The target is a DNA-binding transcriptional regulator of the ArsR family, from Pseudomonadota.

Target sequence: MDTRNAAVKLEALGNPTRLALYRALVKAGHGGLSVGECQQRLQIASSTLSFHLKALIHAGLVAQERQSRTLICRANYDVMNALVGFLVDECCVEEQC

Starting minibinder sequence: ASERMAELVRLFRRKMAANPSPDRGFRAFLREVKEQGGDSERDKMYLEIFSLALPFVKARKAQ

Computed backbone of the complex, before any changes:
Amino acid sequence: MDTRNAAVKLEALGNPTRLALYRALVKAGHGGLSVGECQQRLQIASSTLSFHLKALIHAGLVAQERQSRTLICRANYDVMNALVGFLVDECCVEEQC
Amino acid sequence: ASERMAELVRLFRRKMAANPSPDRGFRAFLREVKEQGGDSERDKMYLEIFSLALPFVKARKAQ
Repeated sequence: MDTRNAAVKLEALGNPTRLALYRALVKAGHGGLSVGECQQRLQIASSTLSFHLKALIHAGLVAQERQSRTLICRANYDVMNALVGFLVDECCVEEQC
Repeated sequence: ASERMAELVRLFRRKMAANPSPDRGFRAFLREVKEQGGDSERDKMYLEIFSLALPFVKARKAQ
């Protein structure tokens, strides 16, 4: 991961609704939330939620899985951990950060 | 990604590396953004995003 890739992911969170959505998914843990649960917590229209989920999925921050007739949304913890690691780990060890 | 976000990423990394704790690094980051005139609504949203990362940083360093 480099600065540009990190900026792309962080930019996807640069919307109040997307930030709140992502926080809810992180709080839910590895089990994630159904699309209906996301709507309930955020109190937004289905079309609005779909629009913001697509943006987060495109950025790699969210993954969806179909479980029977339900879509489950999860924060991609591997991506978040890589992003956090890039942000704080040994960035200036060799003086060119 | 915007050029402003990329600048903020580089700044955040520099402040985190230069400070002994995540809280001090984040505070130094906020101070420098404000000194650059970063009180716009856009910058405020960006700062909220970096605050989202802080708990993960703390968890990582508590290992």

All structures and binding outcomes described here are computed predictions, not measurements.

The first trial swaps Arg24Glu in the binder's second helix, and predicted binding is essentially unchanged. Neither side chain makes steady contact with the target, which probably explains why reversing the charge matters so little, although the binder's Ala1 and Ser2 do lose contacts. The starting design remains the parent, meaning the best design so far and the one that receives the next swap.

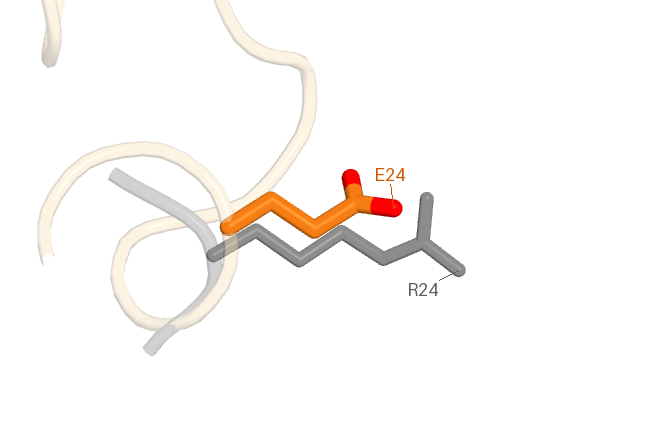
Arg24Glu, with the old side chain in gray and the new one in orange; target residues, blue in the close-ups, are too far away to be drawn here. These views use one predicted model apiece and draw its polar contacts as dashes; the text follows the consensus of the predictions, so the two can differ.

Arg10Ser, in helix 1, also leaves predicted binding about where it was. The arginine only grazes the target's Thr3, and the much shorter serine does the same. In this parent, neither length nor positive charge seems to count for much at this position. The swap is not carried forward.

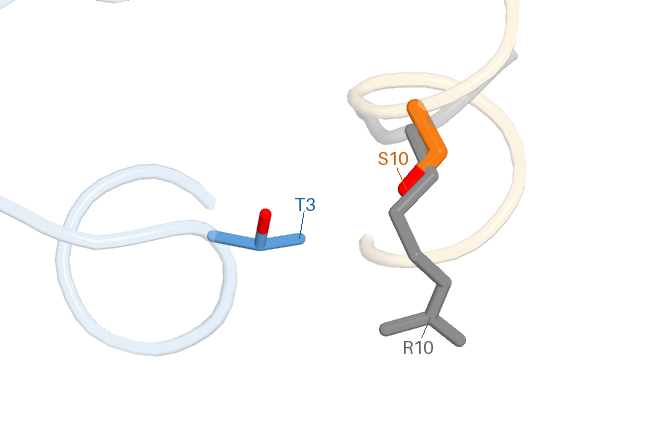
Arg10Ser beside the target's Thr3.

Val57Tyr, in helix 3, is predicted to impair binding. The parent's valine rests against the target's Val88, pairing two small hydrophobic side chains. With tyrosine, the binder cannot be placed reliably, so there are no new contacts to interpret. A large ring with a polar tip may simply be too much for the space.

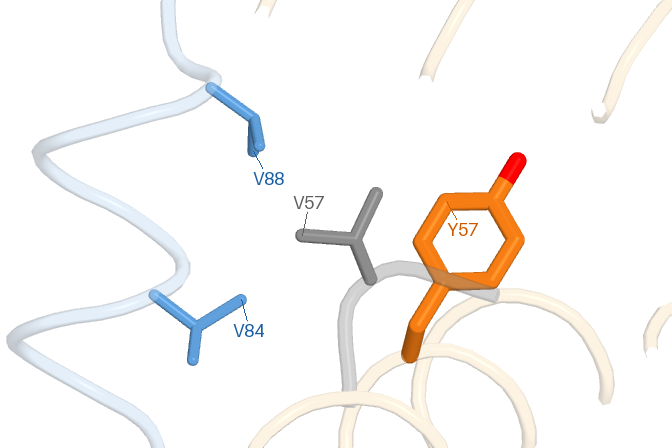
Val57Tyr with the target's Val84 and Val88.

Back in helix 1, Met5Ile is expected to reduce affinity. Methionine lies against the target's Ala7 and Leu10, while the isoleucine variant has no dependable bound position. Both residues are hydrophobic, which points to shape as the likely problem: methionine is slender and flexible, whereas isoleucine is shorter and branches close to the backbone.

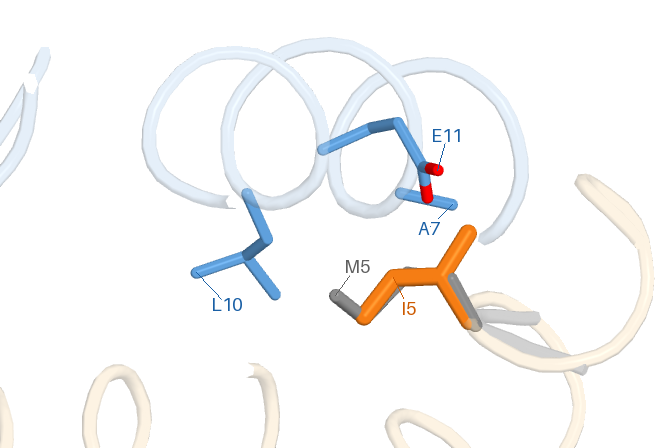
Met5Ile laid onto the parent's pose, with the target's Ala7, Leu10 and Glu11.

With Met5Tyr at the same position, predicted binding is again weaker. The modelled complex is too uncertain to show what becomes of the contacts with the target's Ala7 and Leu10. A rigid aromatic ring plausibly follows this helical surface less well than a chain that can bend, and the parent keeps its methionine.

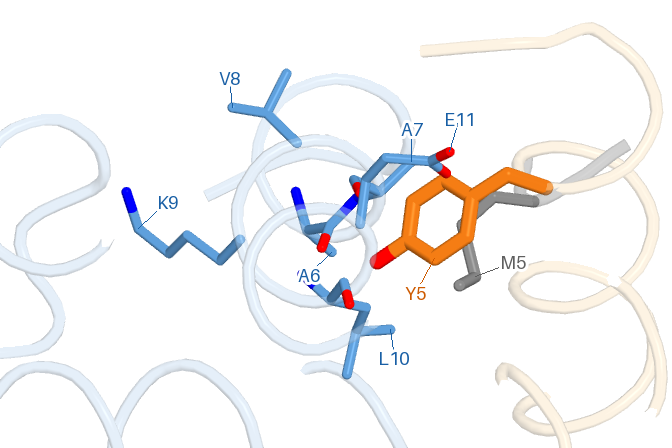
Met5Tyr laid onto the parent's pose, alongside target residues Ala6 through Glu11.

Arg42Tyr, in helix 3, makes no appreciable difference to predicted binding. Arginine brushes the target's Glu11, and tyrosine finds no lasting partner. Elsewhere, the binder's Phe56 picks up the target's Tyr77, while the binder's Ser2 loses its hydrogen bond to Glu11. Position 42 appears peripheral, and the parent stays as it is.

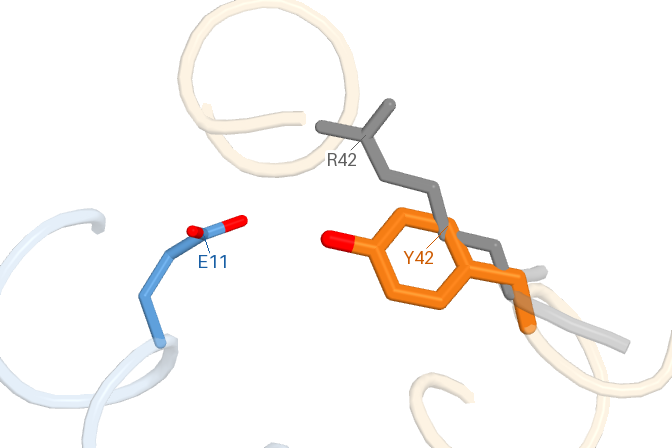
Arg42Tyr near the target's Glu11.

Predicted binding is reduced by the next swap, Phe12Ser in helix 1. The phenylalanine ring sits against the target's Leu87, the kind of contact that shields greasy surfaces from water. Small, polar serine is unlikely to provide that cover, though the variant yields no trustworthy pose in which to check.

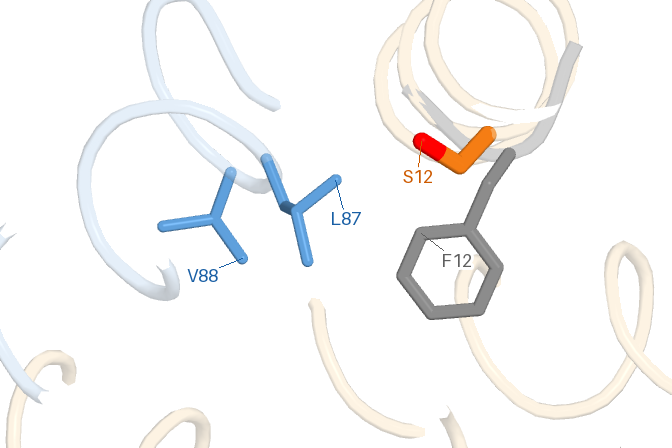
Phe12Ser with the target's Leu87 and Val88.

Ala6Leu, also in helix 1, is expected to enhance affinity greatly. Alanine hardly reaches the target's Thr3 and Ala7, but leucine settles against both and against Arg4. In helix 3, the binder's Met45 also gains contact with the target's Leu19. The longer side chain probably fills space that alanine leaves open, and leucine is well suited to a helix. This variant becomes the parent.

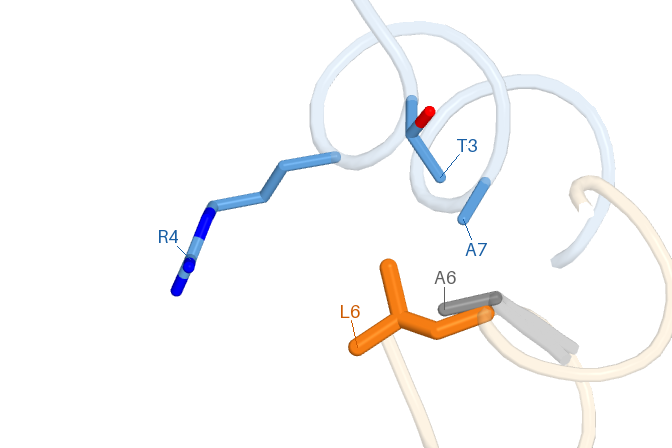
Ala6Leu with the target's Thr3, Arg4 and Ala7.

On this new parent, Glu48Met in helix 3 is predicted to impair binding. Glutamate lightly touches the target's Leu19 and Arg23, while methionine presses on Leu19 alone. Meanwhile, the binder's Met45 loses the target's Asn15 and Leu19, and the binder's Arg13 loses a hydrogen bond to the backbone of the target's Cys91. The new methionine may compete with Met45 for Leu19, and it removes a negative charge that could complement Arg23.

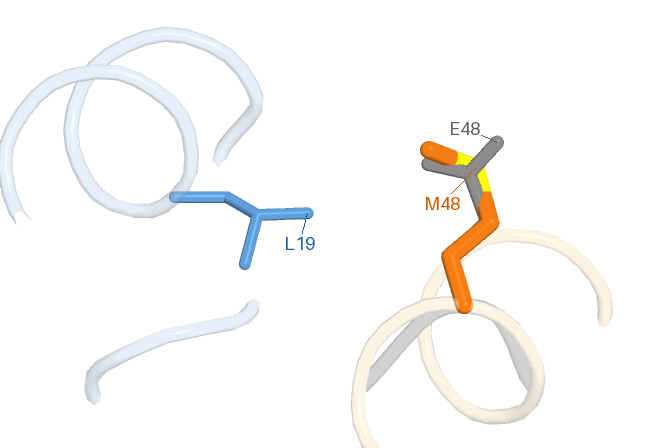
Glu48Met beside the target's Leu19.

Arg13Lys, in helix 1, weakens predicted binding even though it preserves the charge. Arginine donates hydrogen bonds to the target's backbone at Phe86, Asp89 and Cys91, and leans on Phe86 and Leu87. Lysine keeps all of this except the bond to Cys91. Its single amino group presumably cannot span as much backbone as arginine's broad guanidinium group.

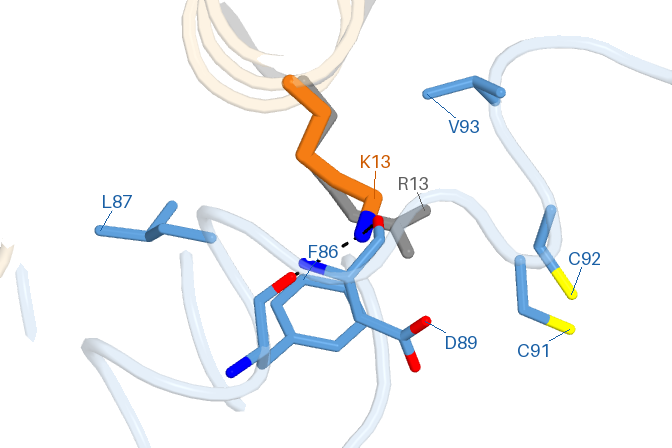
Arg13Lys with the target's Phe86, Leu87, Asp89 and Cys91 through Val93.

At the binder's N-terminus, Ala1Met is expected to reduce affinity. Alanine contacts the target's Ala7 and Val8, whereas methionine reaches Ala7, Leu10 and Phe86. Other contacts appear, including a salt bridge from the binder's Glu48 to the target's Arg23. However, the binder's Ser2, Met5 and Leu6 lose their hold on the target's Glu11, Ala7 and Thr3, respectively. Accommodating methionine seems to disturb the start of helix 1 by more than the gains repay.

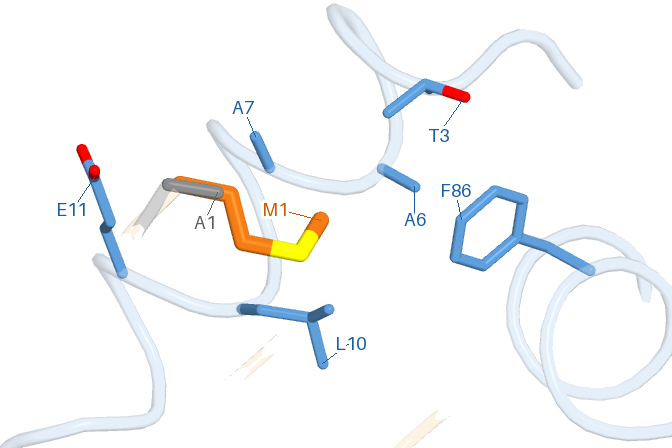
Ala1Met, with the parent laid onto the new pose, among target residues including Ala7, Leu10 and Phe86.

Predicted binding is far weaker with Arg13Phe, and no reliable bound arrangement emerges. Phenylalanine could in principle lie against the target's Phe86 and Leu87, but its ring cannot donate the hydrogen bonds that arginine makes to the backbone. Together with the lysine result, this suggests that position 13 depends on well-placed polar groups as well as bulk.

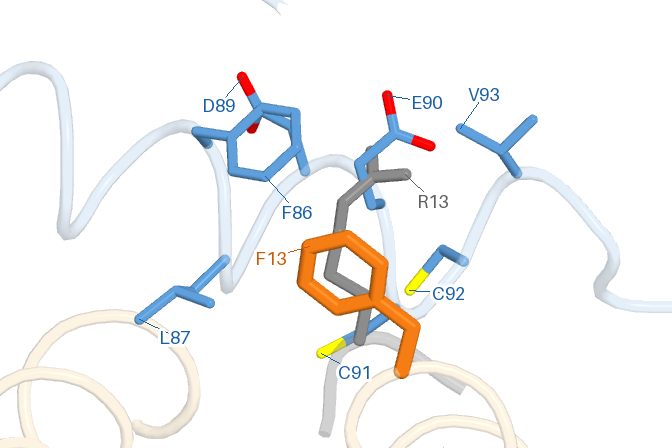
Arg13Phe with the target's Phe86, Leu87 and Asp89 through Val93.

Met45Phe, in helix 3, is predicted to impair binding severely. Methionine runs along the target's Gly14, Asn15 and Pro16 and extends to Leu19. Phenylalanine keeps the others but misses Leu19, and the binder's neighboring Tyr46 stops packing against the target's Glu11. A stiff ring may fit poorly where the target's loop turns into a helix, although the contact changes look modest for so large a drop.

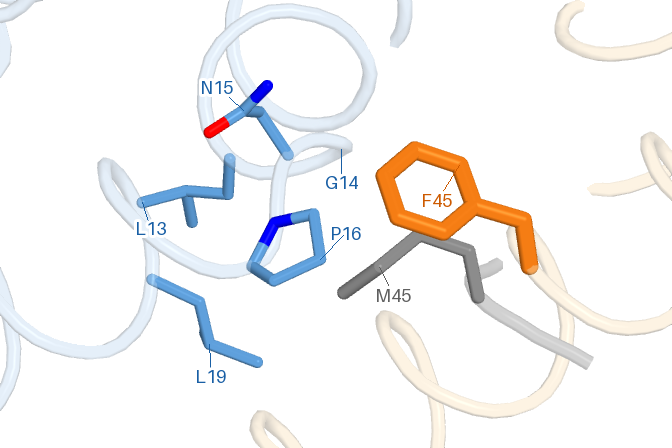
Met45Phe with the target's Leu13 through Pro16 and Leu19.

With Leu6Ile, predicted binding is roughly unchanged. Of leucine's partners on the target, Thr3, Arg4 and Ala7, isoleucine retains only Arg4, while the binder's Phe56 gains the target's Tyr77. Position 6 seems to benefit from a hydrophobic side chain larger than alanine without demanding one exact shape. Leucine stays in the parent.

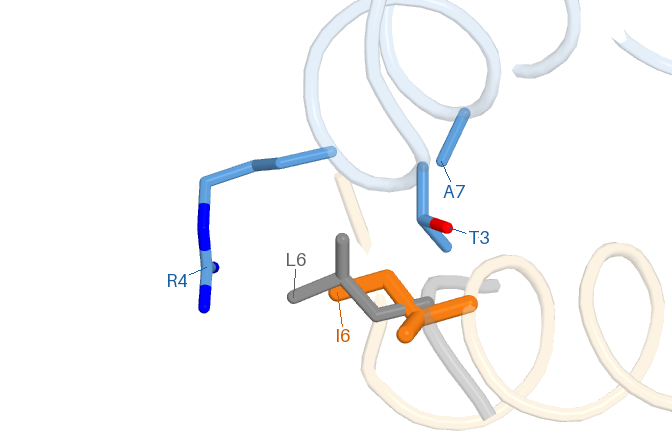
Leu6Ile with the target's Thr3, Arg4 and Ala7.

Met5Tyr returns, now on the parent carrying Leu6, and predicted binding is sharply reduced. This time there is a pose to examine. Tyrosine meets the same target residues as methionine, Ala7, Leu10 and Glu11, but the binder's Ser2 and Tyr46 lose their hydrogen bonds to Glu11, and its Arg13 loses the bond to the target's Cys91. New contacts from the binder's Ala17 to Cys91 and Ser51 to the target's Arg23 do not compensate. The ring may be crowding the polar network around Glu11.

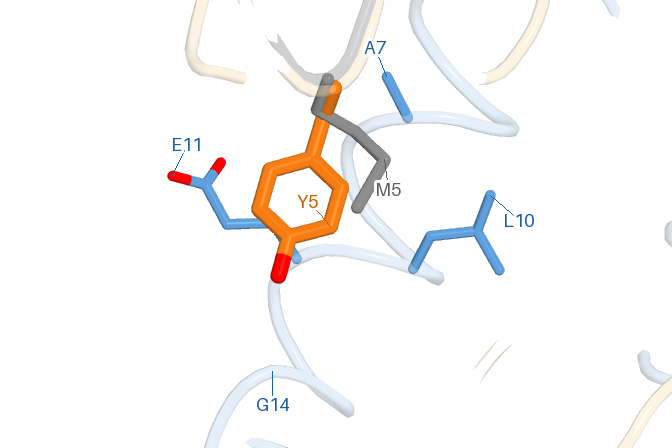
Met5Tyr with the target's Ala7, Leu10, Glu11 and Gly14.

Near the end of helix 3, Lys61Leu is predicted to improve binding. Both side chains lie against the target's Val88, but leucine offers a wholly nonpolar surface, probably a better match for valine. The binder's Phe56 and Arg60 also gain contacts with the target's Tyr77 and Val84, respectively. Its Arg13 gives up hydrogen bonds to the target's Asp89 and Cys91, so those bonds alone do not decide an outcome. Leu61 joins Leu6 in the parent.

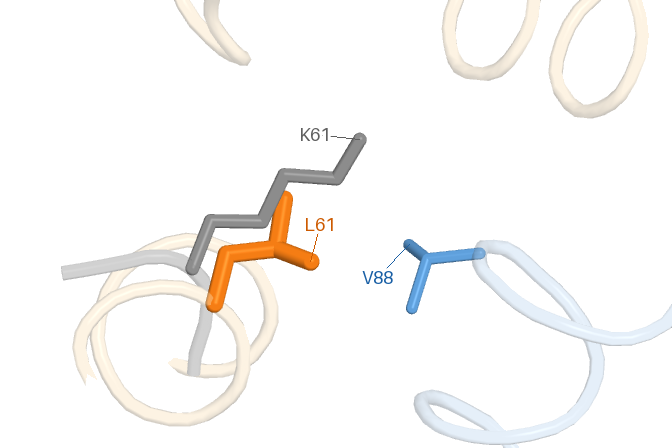
Lys61Leu beside the target's Val88.

Predicted binding is much stronger after Ile49Val, in the middle of helix 3. Valine is one carbon smaller and touches the same target residues, Leu10 and Leu13, so the local contacts do not explain the gain. Farther away, the binder's Arg13 regains its bonds to the target's Asp89 and Cys91 and reaches Val93, while the binder's Met5 loses the target's Glu11. Trimming the side chain may let the whole binder seat more comfortably. The swap is carried forward.

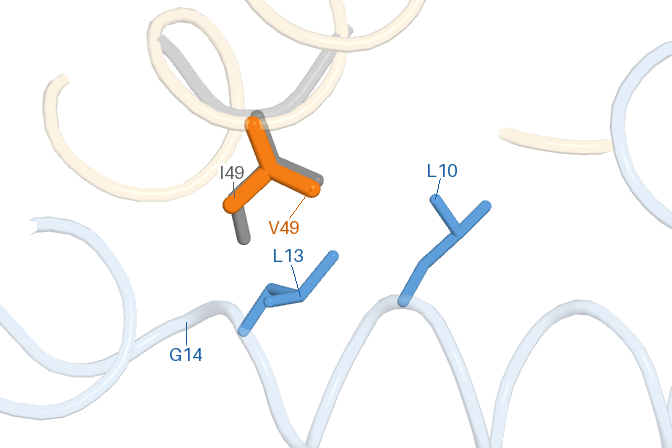
Ile49Val with the target's Leu10, Leu13 and Gly14.

Next door, Glu48Ile is expected to reduce affinity substantially. Glutamate skims the target's Leu19 and Arg23, and isoleucine skims only Leu19. The binder's Arg13, Ala17 and Leu61 lose contacts with the target's Cys91, Val93 and Val88, respectively. Both hydrophobic replacements at position 48 fare worse than glutamate, suggesting that a negative charge near Arg23 helps even with little direct contact. The parent keeps Glu48.

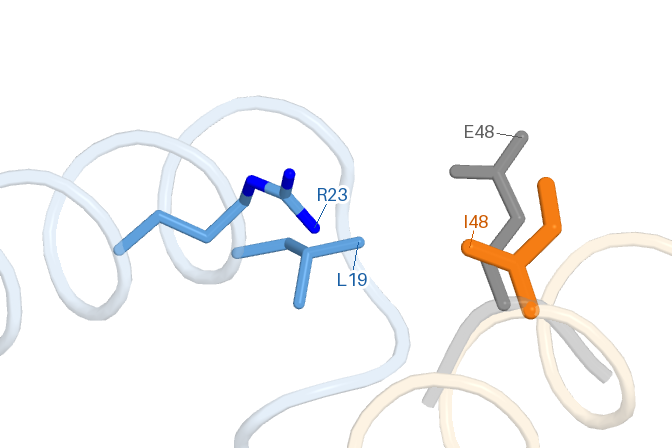
Glu48Ile with the target's Leu19 and Arg23.

The best design overall combines Ala6Leu, Ile49Val and Lys61Leu. Its predicted binding is far stronger than that of the starting design, and its interface is modelled with confidence.

Final sequence: ASERMLELVRLFRRKMAANPSPDRGFRAFLREVKEQGGDSERDKMYLEVFSLALPFVKARLAQ

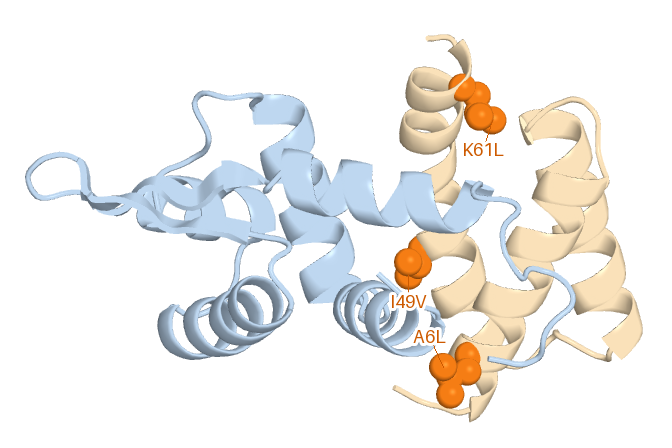
The final complex, with the target in pale blue, the binder in pale orange and the side chains that differ from the start as orange spheres.

For this target, the predictions favor a closely fitted hydrophobic face built from the binder's first and third helices. On helix 1, that means flexible Met5 against the target's Ala7 and Leu10, leucine or isoleucine at position 6 beside the target's Arg4, and Phe12 over the target's Leu87. On helix 3, it means Met45 along the target's Gly14 to Pro16, compact Val49 against the target's Leu10 and Leu13, and Val57 and Leu61 around the target's Val88. The binder's Val9, Phe50, Leu52 and Phe56 fill out this face, though no trial varies them.

The favored designs also keep certain polar residues: Arg13 to hydrogen bond with the target's backbone around Phe86, Ser2 and Tyr46 to engage the target's Glu11, and Glu48 near the target's Arg23. The predictions argue against aromatic rings at binder positions 5, 13, 45 and 57, as well as methionine at 1, isoleucine at 5, serine at 12, lysine at 13 and hydrophobic residues at 48. Extra bulk is expected to help where a side chain falls short of a surface it suits, as at position 6, while at a position already in contact, such as 49, a slightly smaller residue can be the better choice.